Mutations in a minibinder against a CopG family transcriptional regulator

The target was a CopG family transcriptional regulator from Bacillota, possibly a single domain of it.

Target sequence: MTEQNQEEFQLEISEKASELIEQYAKKTNRKPEDVIEYVLTEFLQNQLHVIEKRAKEVDEPMDKLVSMQFERVLEYLNSQTES

Starting binder sequence: MSVIERLELEIEEAAKRGDWEEFKRLLRELALEIIEEYKEEVEEIEEEGENAEEKEKEALRELIAKILGAIATSLTIYRQAQQQ

The two are predicted to dock like this:
Amino acid sequence: MTEQNQEEFQLEISEKASELIEQYAKKTNRKPEDVIEYVLTEFLQNQLHVIEKRAKEVDEPMDKLVSMQFERVLEYLNSQTES
Amino acid sequence: MSVIERLELEIEEAAKRGDWEEFKRLLRELALEIIEEYKEEVEEIEEEGENAEEKEKEALRELIAKILGAIATSLTIYRQAQQQ
Repeated sequence: MTEQNQEEFQLEISEKASELIEQYAKKTNRKPEDVIEYVLTEFLQNQLHVIEKRAKEVDEPMDKLVSMQFERVLEYLNSQTES
Repeated sequence: MSVIERLELEIEEAAKRGDWEEFKRLLRELALEIIEEYKEEVEEIEEEGENAEEKEKEALRELIAKILGAIATSLTIYRQAQQQ
């Protein structure tokens, strides 16, 4: 019964993240599927402890913390290709 | 049982043991399996050709939502297991 709110949140975040992935793929002349595999591999390797630590510090839903950190990583990657 | 369902069970078991490195390894494997399903879908979309660009964008959004949801669910399970 409450899955509707989770789906709306995930669709909003996935829209922003997909735009950042497509932007990075275009800048680096890579396919989006190759970009997402690369980003997720690095994210799962290097970012989960950051999210876990943050979850202890703030009272925010885990899906929000995960999505925000993923978006931040994508923004960082895109900022590096503009210089 | 599918590979994804097996991985989800193994992730829960690693969380109960507090085995962070195994949990991360399994979650990475789960994400890679989901990405493989996405790659297969993209191949089918490109073979059909009609509205491929729009359909691929929708598939990517769905992939991201599915993977981020799986990560959040797994981390929630891990954290709950540690709060015992």

Nothing was tested experimentally, and all structures and binding effects below are computed predictions.

1. The binder mutations R28->Q, Y38->M, R61->S and L68->W together scored far below the starting design, which remained the running best. On the binder's third helix, L68 had rested against target V66, S67 and F70, and tryptophan additionally reached target I13, S14 and A17. S61 hydrogen-bonded to target S14 but gave up target E15, while Q28 and M38, on the second helix, kept their partners. The larger ring may have crowded its site, although its effect was not isolated.

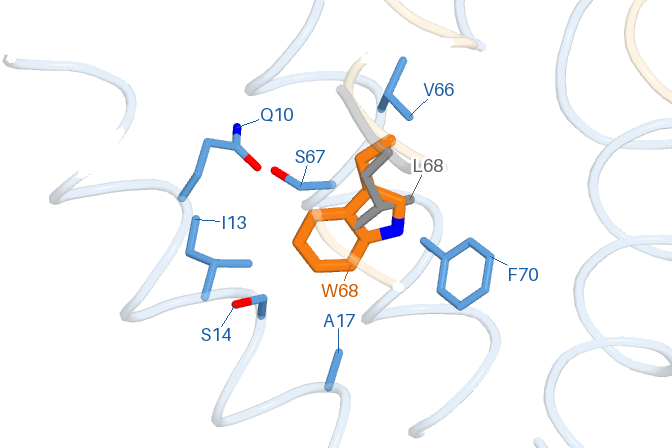
L68->W beside target I13, S14, V66 and F70, with the old side chain gray, the new one orange and target residues blue. These views use one predicted model apiece and draw its polar contacts as dashes; the discussion ignores those that don't recur across predictions.

2. Combining L27->S, R28->M, K39->F and Y78->D gave a large predicted loss. The binder could not be placed reliably, so its new contacts were unknown. Originally, L27 and R28 had both leaned on target L44, K39 had formed a salt bridge with target E37, and Y78 had only grazed target E52. Removing both a hydrophobic contact and a charge pair may have weakened the second helix's hold.

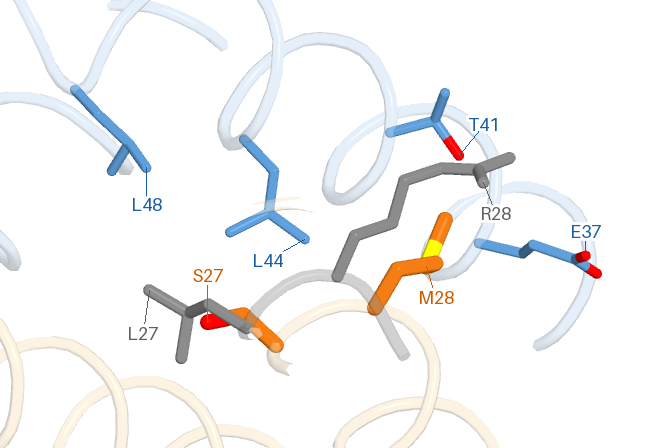
R28->M and L27->S with target E37, T41, L44 and L48.

3. With S2->P, I64->V, L68->H and I77->A, the binder was predicted to bind worse than the running best. Valine kept target S14 and S18 but lost A17 and I21. H68 retained leucine's partners and hydrogen-bonded to target S67, perhaps poor compensation for putting a polar ring beside target V66 and F70. Binder positions 2 and 77 made no lasting contact, while I35 and I67 both left target L40.

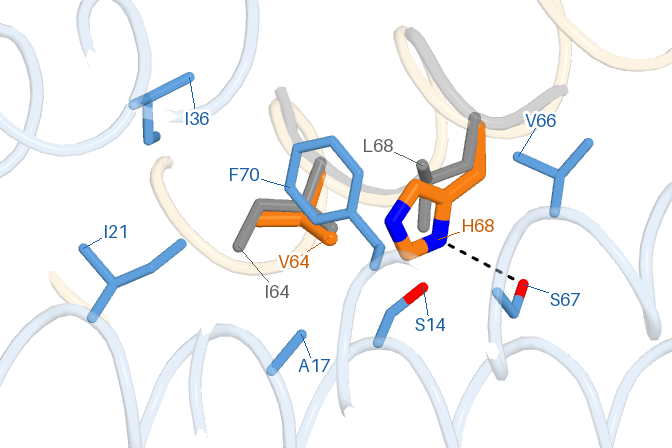
I64->V and L68->H with target S14, I21, V66, S67 and F70.

4. The pair L32->K and A72->L was expected to hurt binding greatly. L32 had lain against target E37, but lysine made no stable contact, despite its complementary charge. A72 had nestled against target M62, D63 and V66, and leucine lost V66. A longer side chain there may have held the two helices apart.

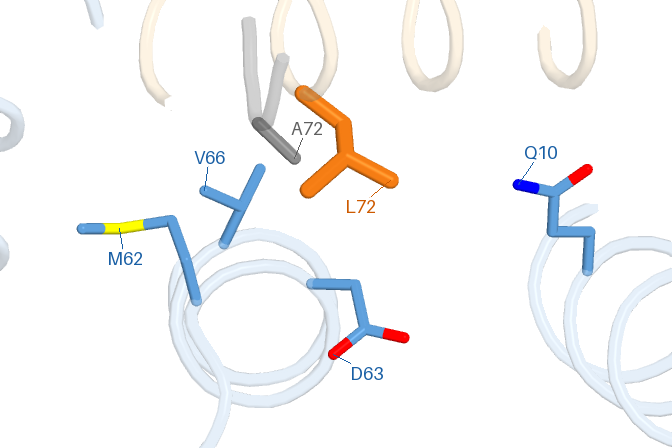
A72->L with target Q10, M62, D63 and V66.

5. I64->V and T76->I scored above the starting design and were carried forward as the running best. T76 had only brushed target M62, whereas isoleucine packed against it, a natural pairing of nonpolar side chains. V64 kept just target S18 of its predecessor's four partners, and binder L60 gained target P32. I76 was the more plausible source of the gain, but this round did not separate the mutations.

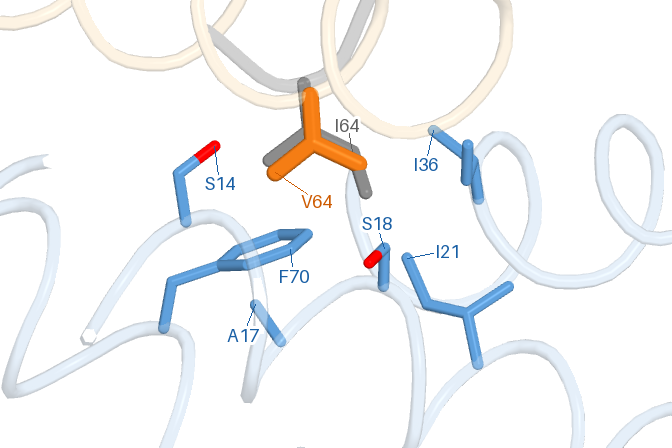
I64->V with target S14, A17, S18 and I21.

6. A large predicted loss followed K24->R, L32->S, L63->I and A72->W. R24 traded contact with target L48 for a hydrogen bond to the backbone of target Q45. S32 and I63 lost target E37 and I36, respectively. W72 kept alanine's three partners, though its bulk may have strained the fit. All four mutations were discarded.

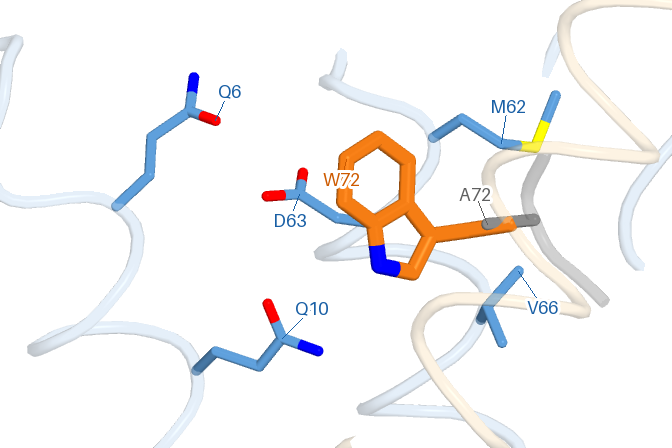
A72->W with target Q6, Q10, M62, D63 and V66.

7. The design carrying L27->M and V64->P was predicted to bind much worse than the running best. M27 kept target L44 and added L48, while P64 touched target I21 instead of S18. Proline lacks the amide hydrogen needed for helical hydrogen bonding, so distortion of the binder's third helix was a likely explanation.

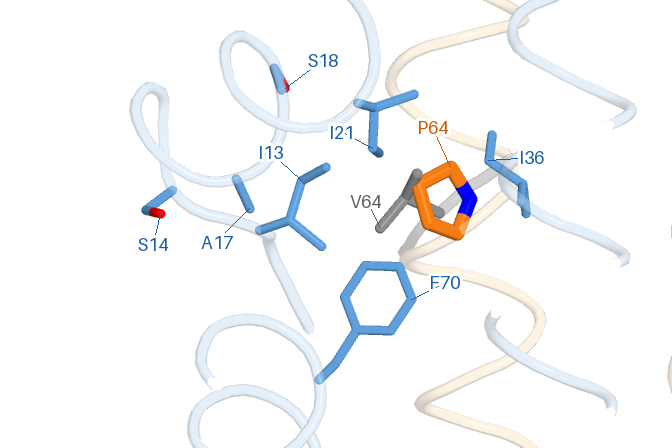
V64->P with target S14, A17, S18 and I21.

8. L27->N, K57->S and R61->E scored below the running best. N27 only skimmed target L44, where leucine had supplied a nonpolar contact, and S57 replaced packing on target E22 with a hydrogen bond. Reversing the charge at binder position 61 put a carboxylate near target E15. Repulsion there and thinner packing at L44 could both have contributed.

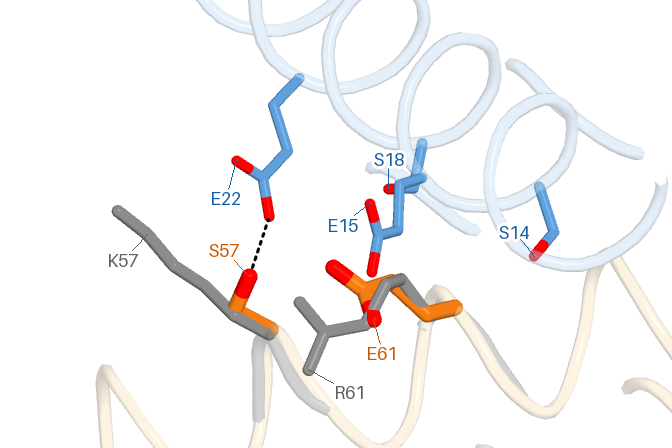
R61->E and K57->S with target S14, E15, S18 and E22.

9. Together, Y38->R, R61->T and L75->H were expected to hurt substantially. No dependable binding arrangement emerged. In the running best, Y38 had contacted target E33, R61 target E15, and L75 target L48 and M62. Polar histidine may have been ill suited to that last, hydrophobic site, but without new contacts this remained conjecture.

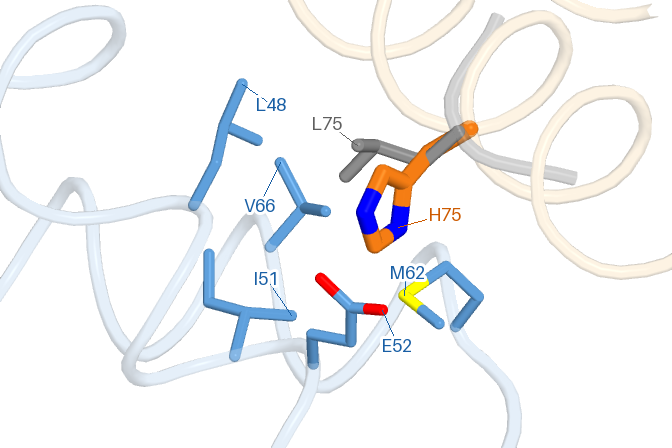
L75->H with target L48, I51, E52, M62 and V66.

10. K24->V, A52->V, G69->K and Y78->W produced a predicted gain, and all four entered the running best. Binder position 24 switched from target L48 to L44, offering a small nonpolar side chain in place of a charged one. W78 reached target E52, which tyrosine had not steadily touched, and binder W20 gained target H49. V52 and K69 made no persistent contact, although replacing glycine may have steadied the third helix. The individual contributions were unresolved.

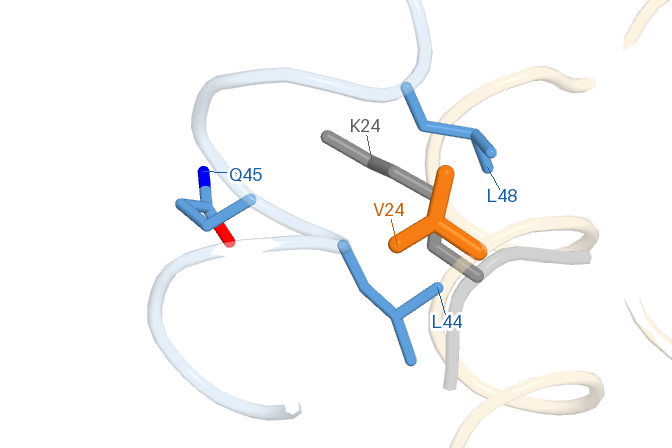
K24->V with target L44, Q45 and L48.

11. With I35->T, L63->V, I67->E and L68->M, predicted binding was essentially unchanged, and the running best stood. T35 added target E37 to its contact with I36, whereas V63 largely withdrew from target I36. Flexible, nonpolar M68 kept target F70 and exchanged S67 for V66. E67 still lay against target L40, and the contacts did not explain why a charge was tolerated beside that leucine.

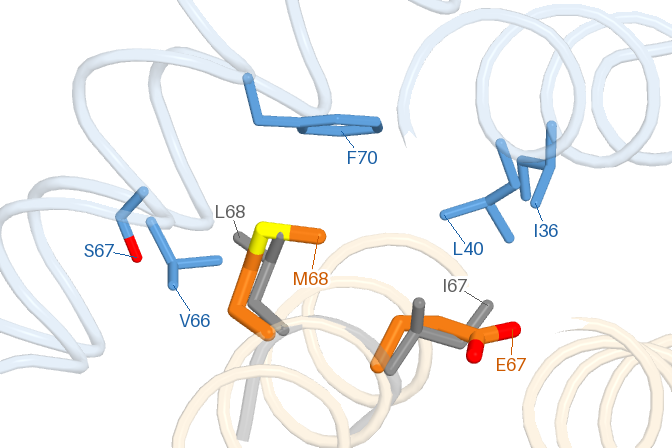
L68->M and I67->E with target I36, L40, V66, S67 and F70.

12. F23->W, R61->M and L68->W scored far below the running best. W23 packed more fully on target L48, and M61 stayed against target E15 but without a positive charge. W68 spread across the same broad site as in round 1, while binder V24 and I71 both lost target L44. The tryptophan may have shifted the binder, though both rounds containing it also removed R61.

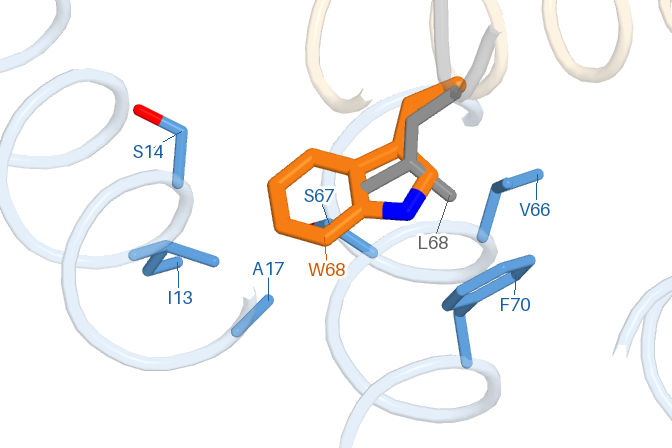
L68->W with target I13, S14, A17, V66, S67 and F70.

13. The set T73->N, R79->M and Q83->A was predicted to bind better and became the running best. R79, late in the third helix, had hydrogen-bonded to the backbone of target A55. Methionine instead lay along target E52, A55 and K56, probably suiting their aliphatic portions and removing a positive charge near that lysine. Positions 73 and 83 had no steady partner before or after, making M79 the likeliest, though unproven, contributor.

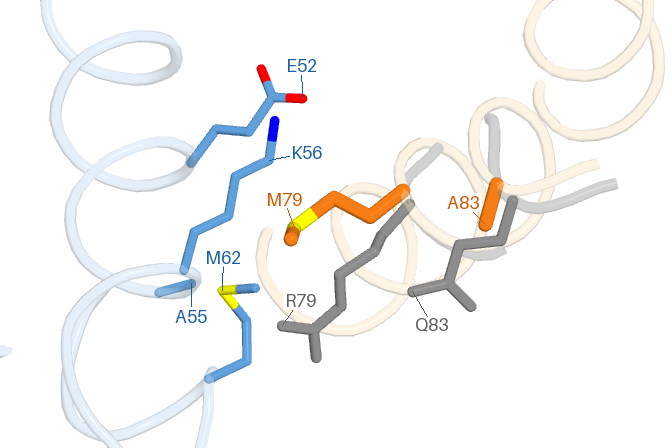
R79->M and Q83->A with target E52, A55, K56 and M62.

14. K39->R, R61->E, E62->R and L75->Y resulted in a large predicted loss. R39 formed salt bridges with target E33 and D34, and R62 stayed clear of the target. E61, however, again faced the like charge of target E15 and lost a backbone hydrogen bond to target S14. Y75 retained target L48, I51 and M62, but its larger, more polar ring may have fitted them less well than leucine.

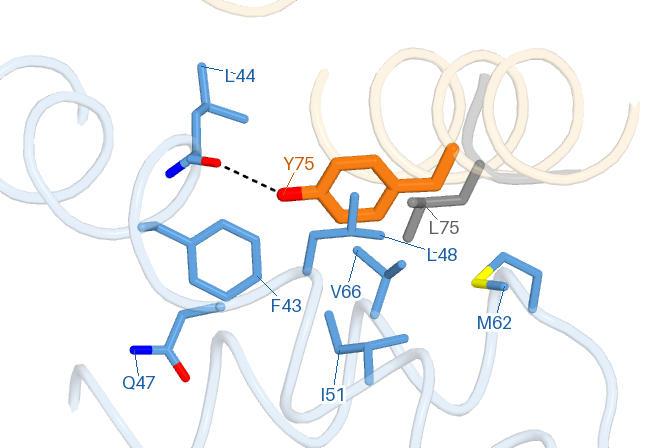
L75->Y with target L44, L48, I51 and M62.

15. The mutations L32->R, L60->Y and I71->L were expected to hurt considerably. R32 lost target E37, as lysine and serine had. Y60 kept target S18, E22 and P32 and added a hydrogen bond to the S18 backbone, but binder K57 left target E22. L71 exchanged target L44 for L40, suggesting that side-chain shape mattered at this hydrophobic site.

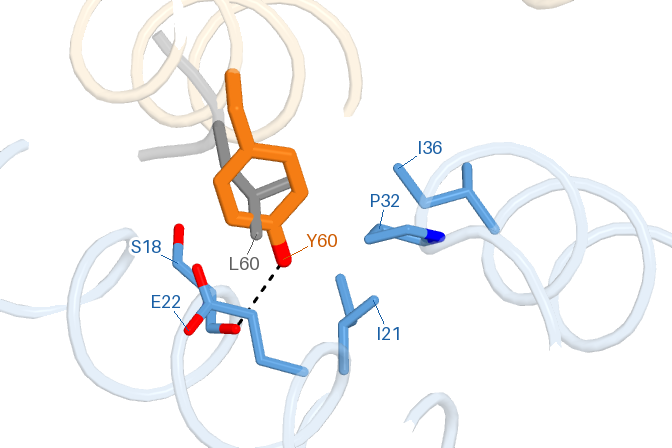
L60->Y with target S18, I21, E22 and P32.

16. After W20->T, E62->W, K69->N and A72->F, the design was predicted to bind far worse. W20 had covered target L48 and H49 and hydrogen-bonded to the latter, and the much smaller threonine lost all of this. F72 kept only target D63, losing M62 and V66, while W62 and N69 had no steady partners. Binder V24 and R28 also left target L44, consistent with a loosened second helix.

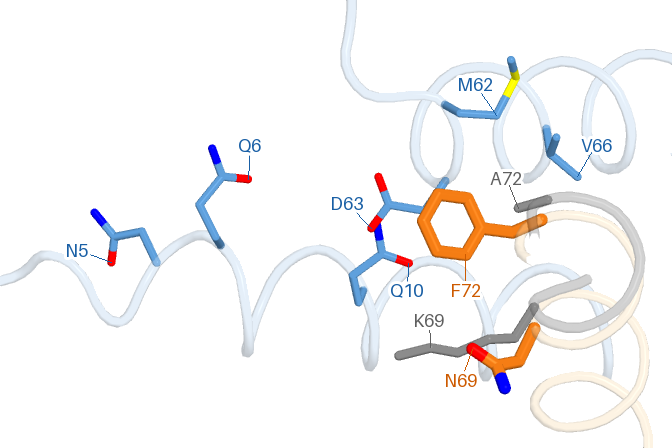
A72->F and K69->N with target Q10, M62, D63 and V66.

17. L63->E, I71->F and A72->W scored far below the running best. E63 lost the contact leucine had made with nonpolar target I36. F71 exchanged target V66 for L40, and W72 extended to target Q10, while binder I67 left target L40. Two adjacent aromatic rings may have overfilled the space between the helices.

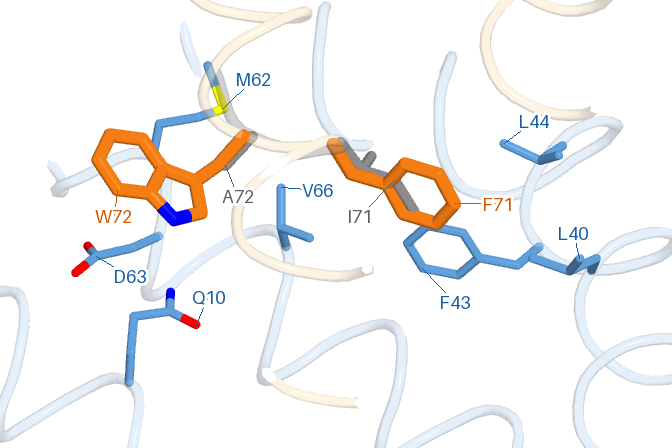
I71->F and A72->W with target L40, F43, L44, M62, D63 and V66.

The best design overall came from round 13. It combined the mutations of rounds 5, 10 and 13, had a confidently modelled interface and was predicted to bind far better than the start.

Final binder sequence: MSVIERLELEIEEAAKRGDWEEFVRLLRELALEIIEEYKEEVEEIEEEGENVEEKEKEALRELVAKILKAIANSLIIWMQAQAQ

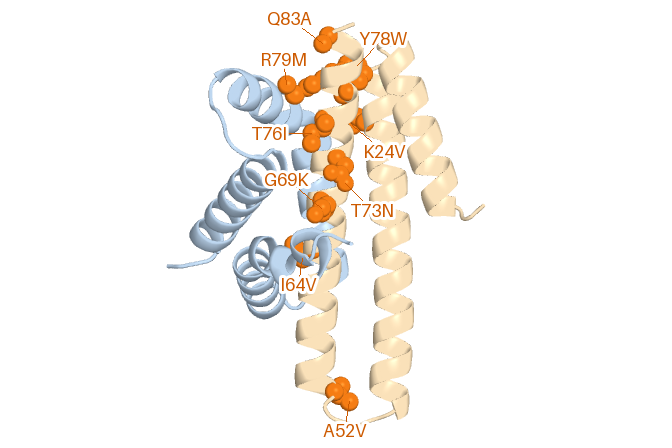
The final complex, with the target pale blue, the binder pale orange and side chains that differ from the start as orange spheres.

The predictions favored two binder helices presenting closely fitted, mostly nonpolar side chains, although every mutation was assessed alongside others. On the second helix, W20 covered target L48 and H49, V24 and L27 met target L44, and L32 lay against target E37. On the third, the favored residues were leucine at 60 against target S18 and P32, leucine or possibly methionine at 68 against target F70, isoleucine at 71 against target F43, L44 and V66, and small alanine at 72. Aliphatic L75 and I76 suited target M62, as M79 did target E52, A55 and K56. Positively charged K39, K57 and R61 were retained near target E33, E22 and E15, respectively.

The predictions argued against enlarging binder position 72, placing rings at 68, 71 or 75, and putting polar residues at 27 or 32. They also disfavored shrinking W20, proline at 64 and an acidic residue at 61. Extra contacts or hydrogen bonds alone did not reliably bring a predicted gain.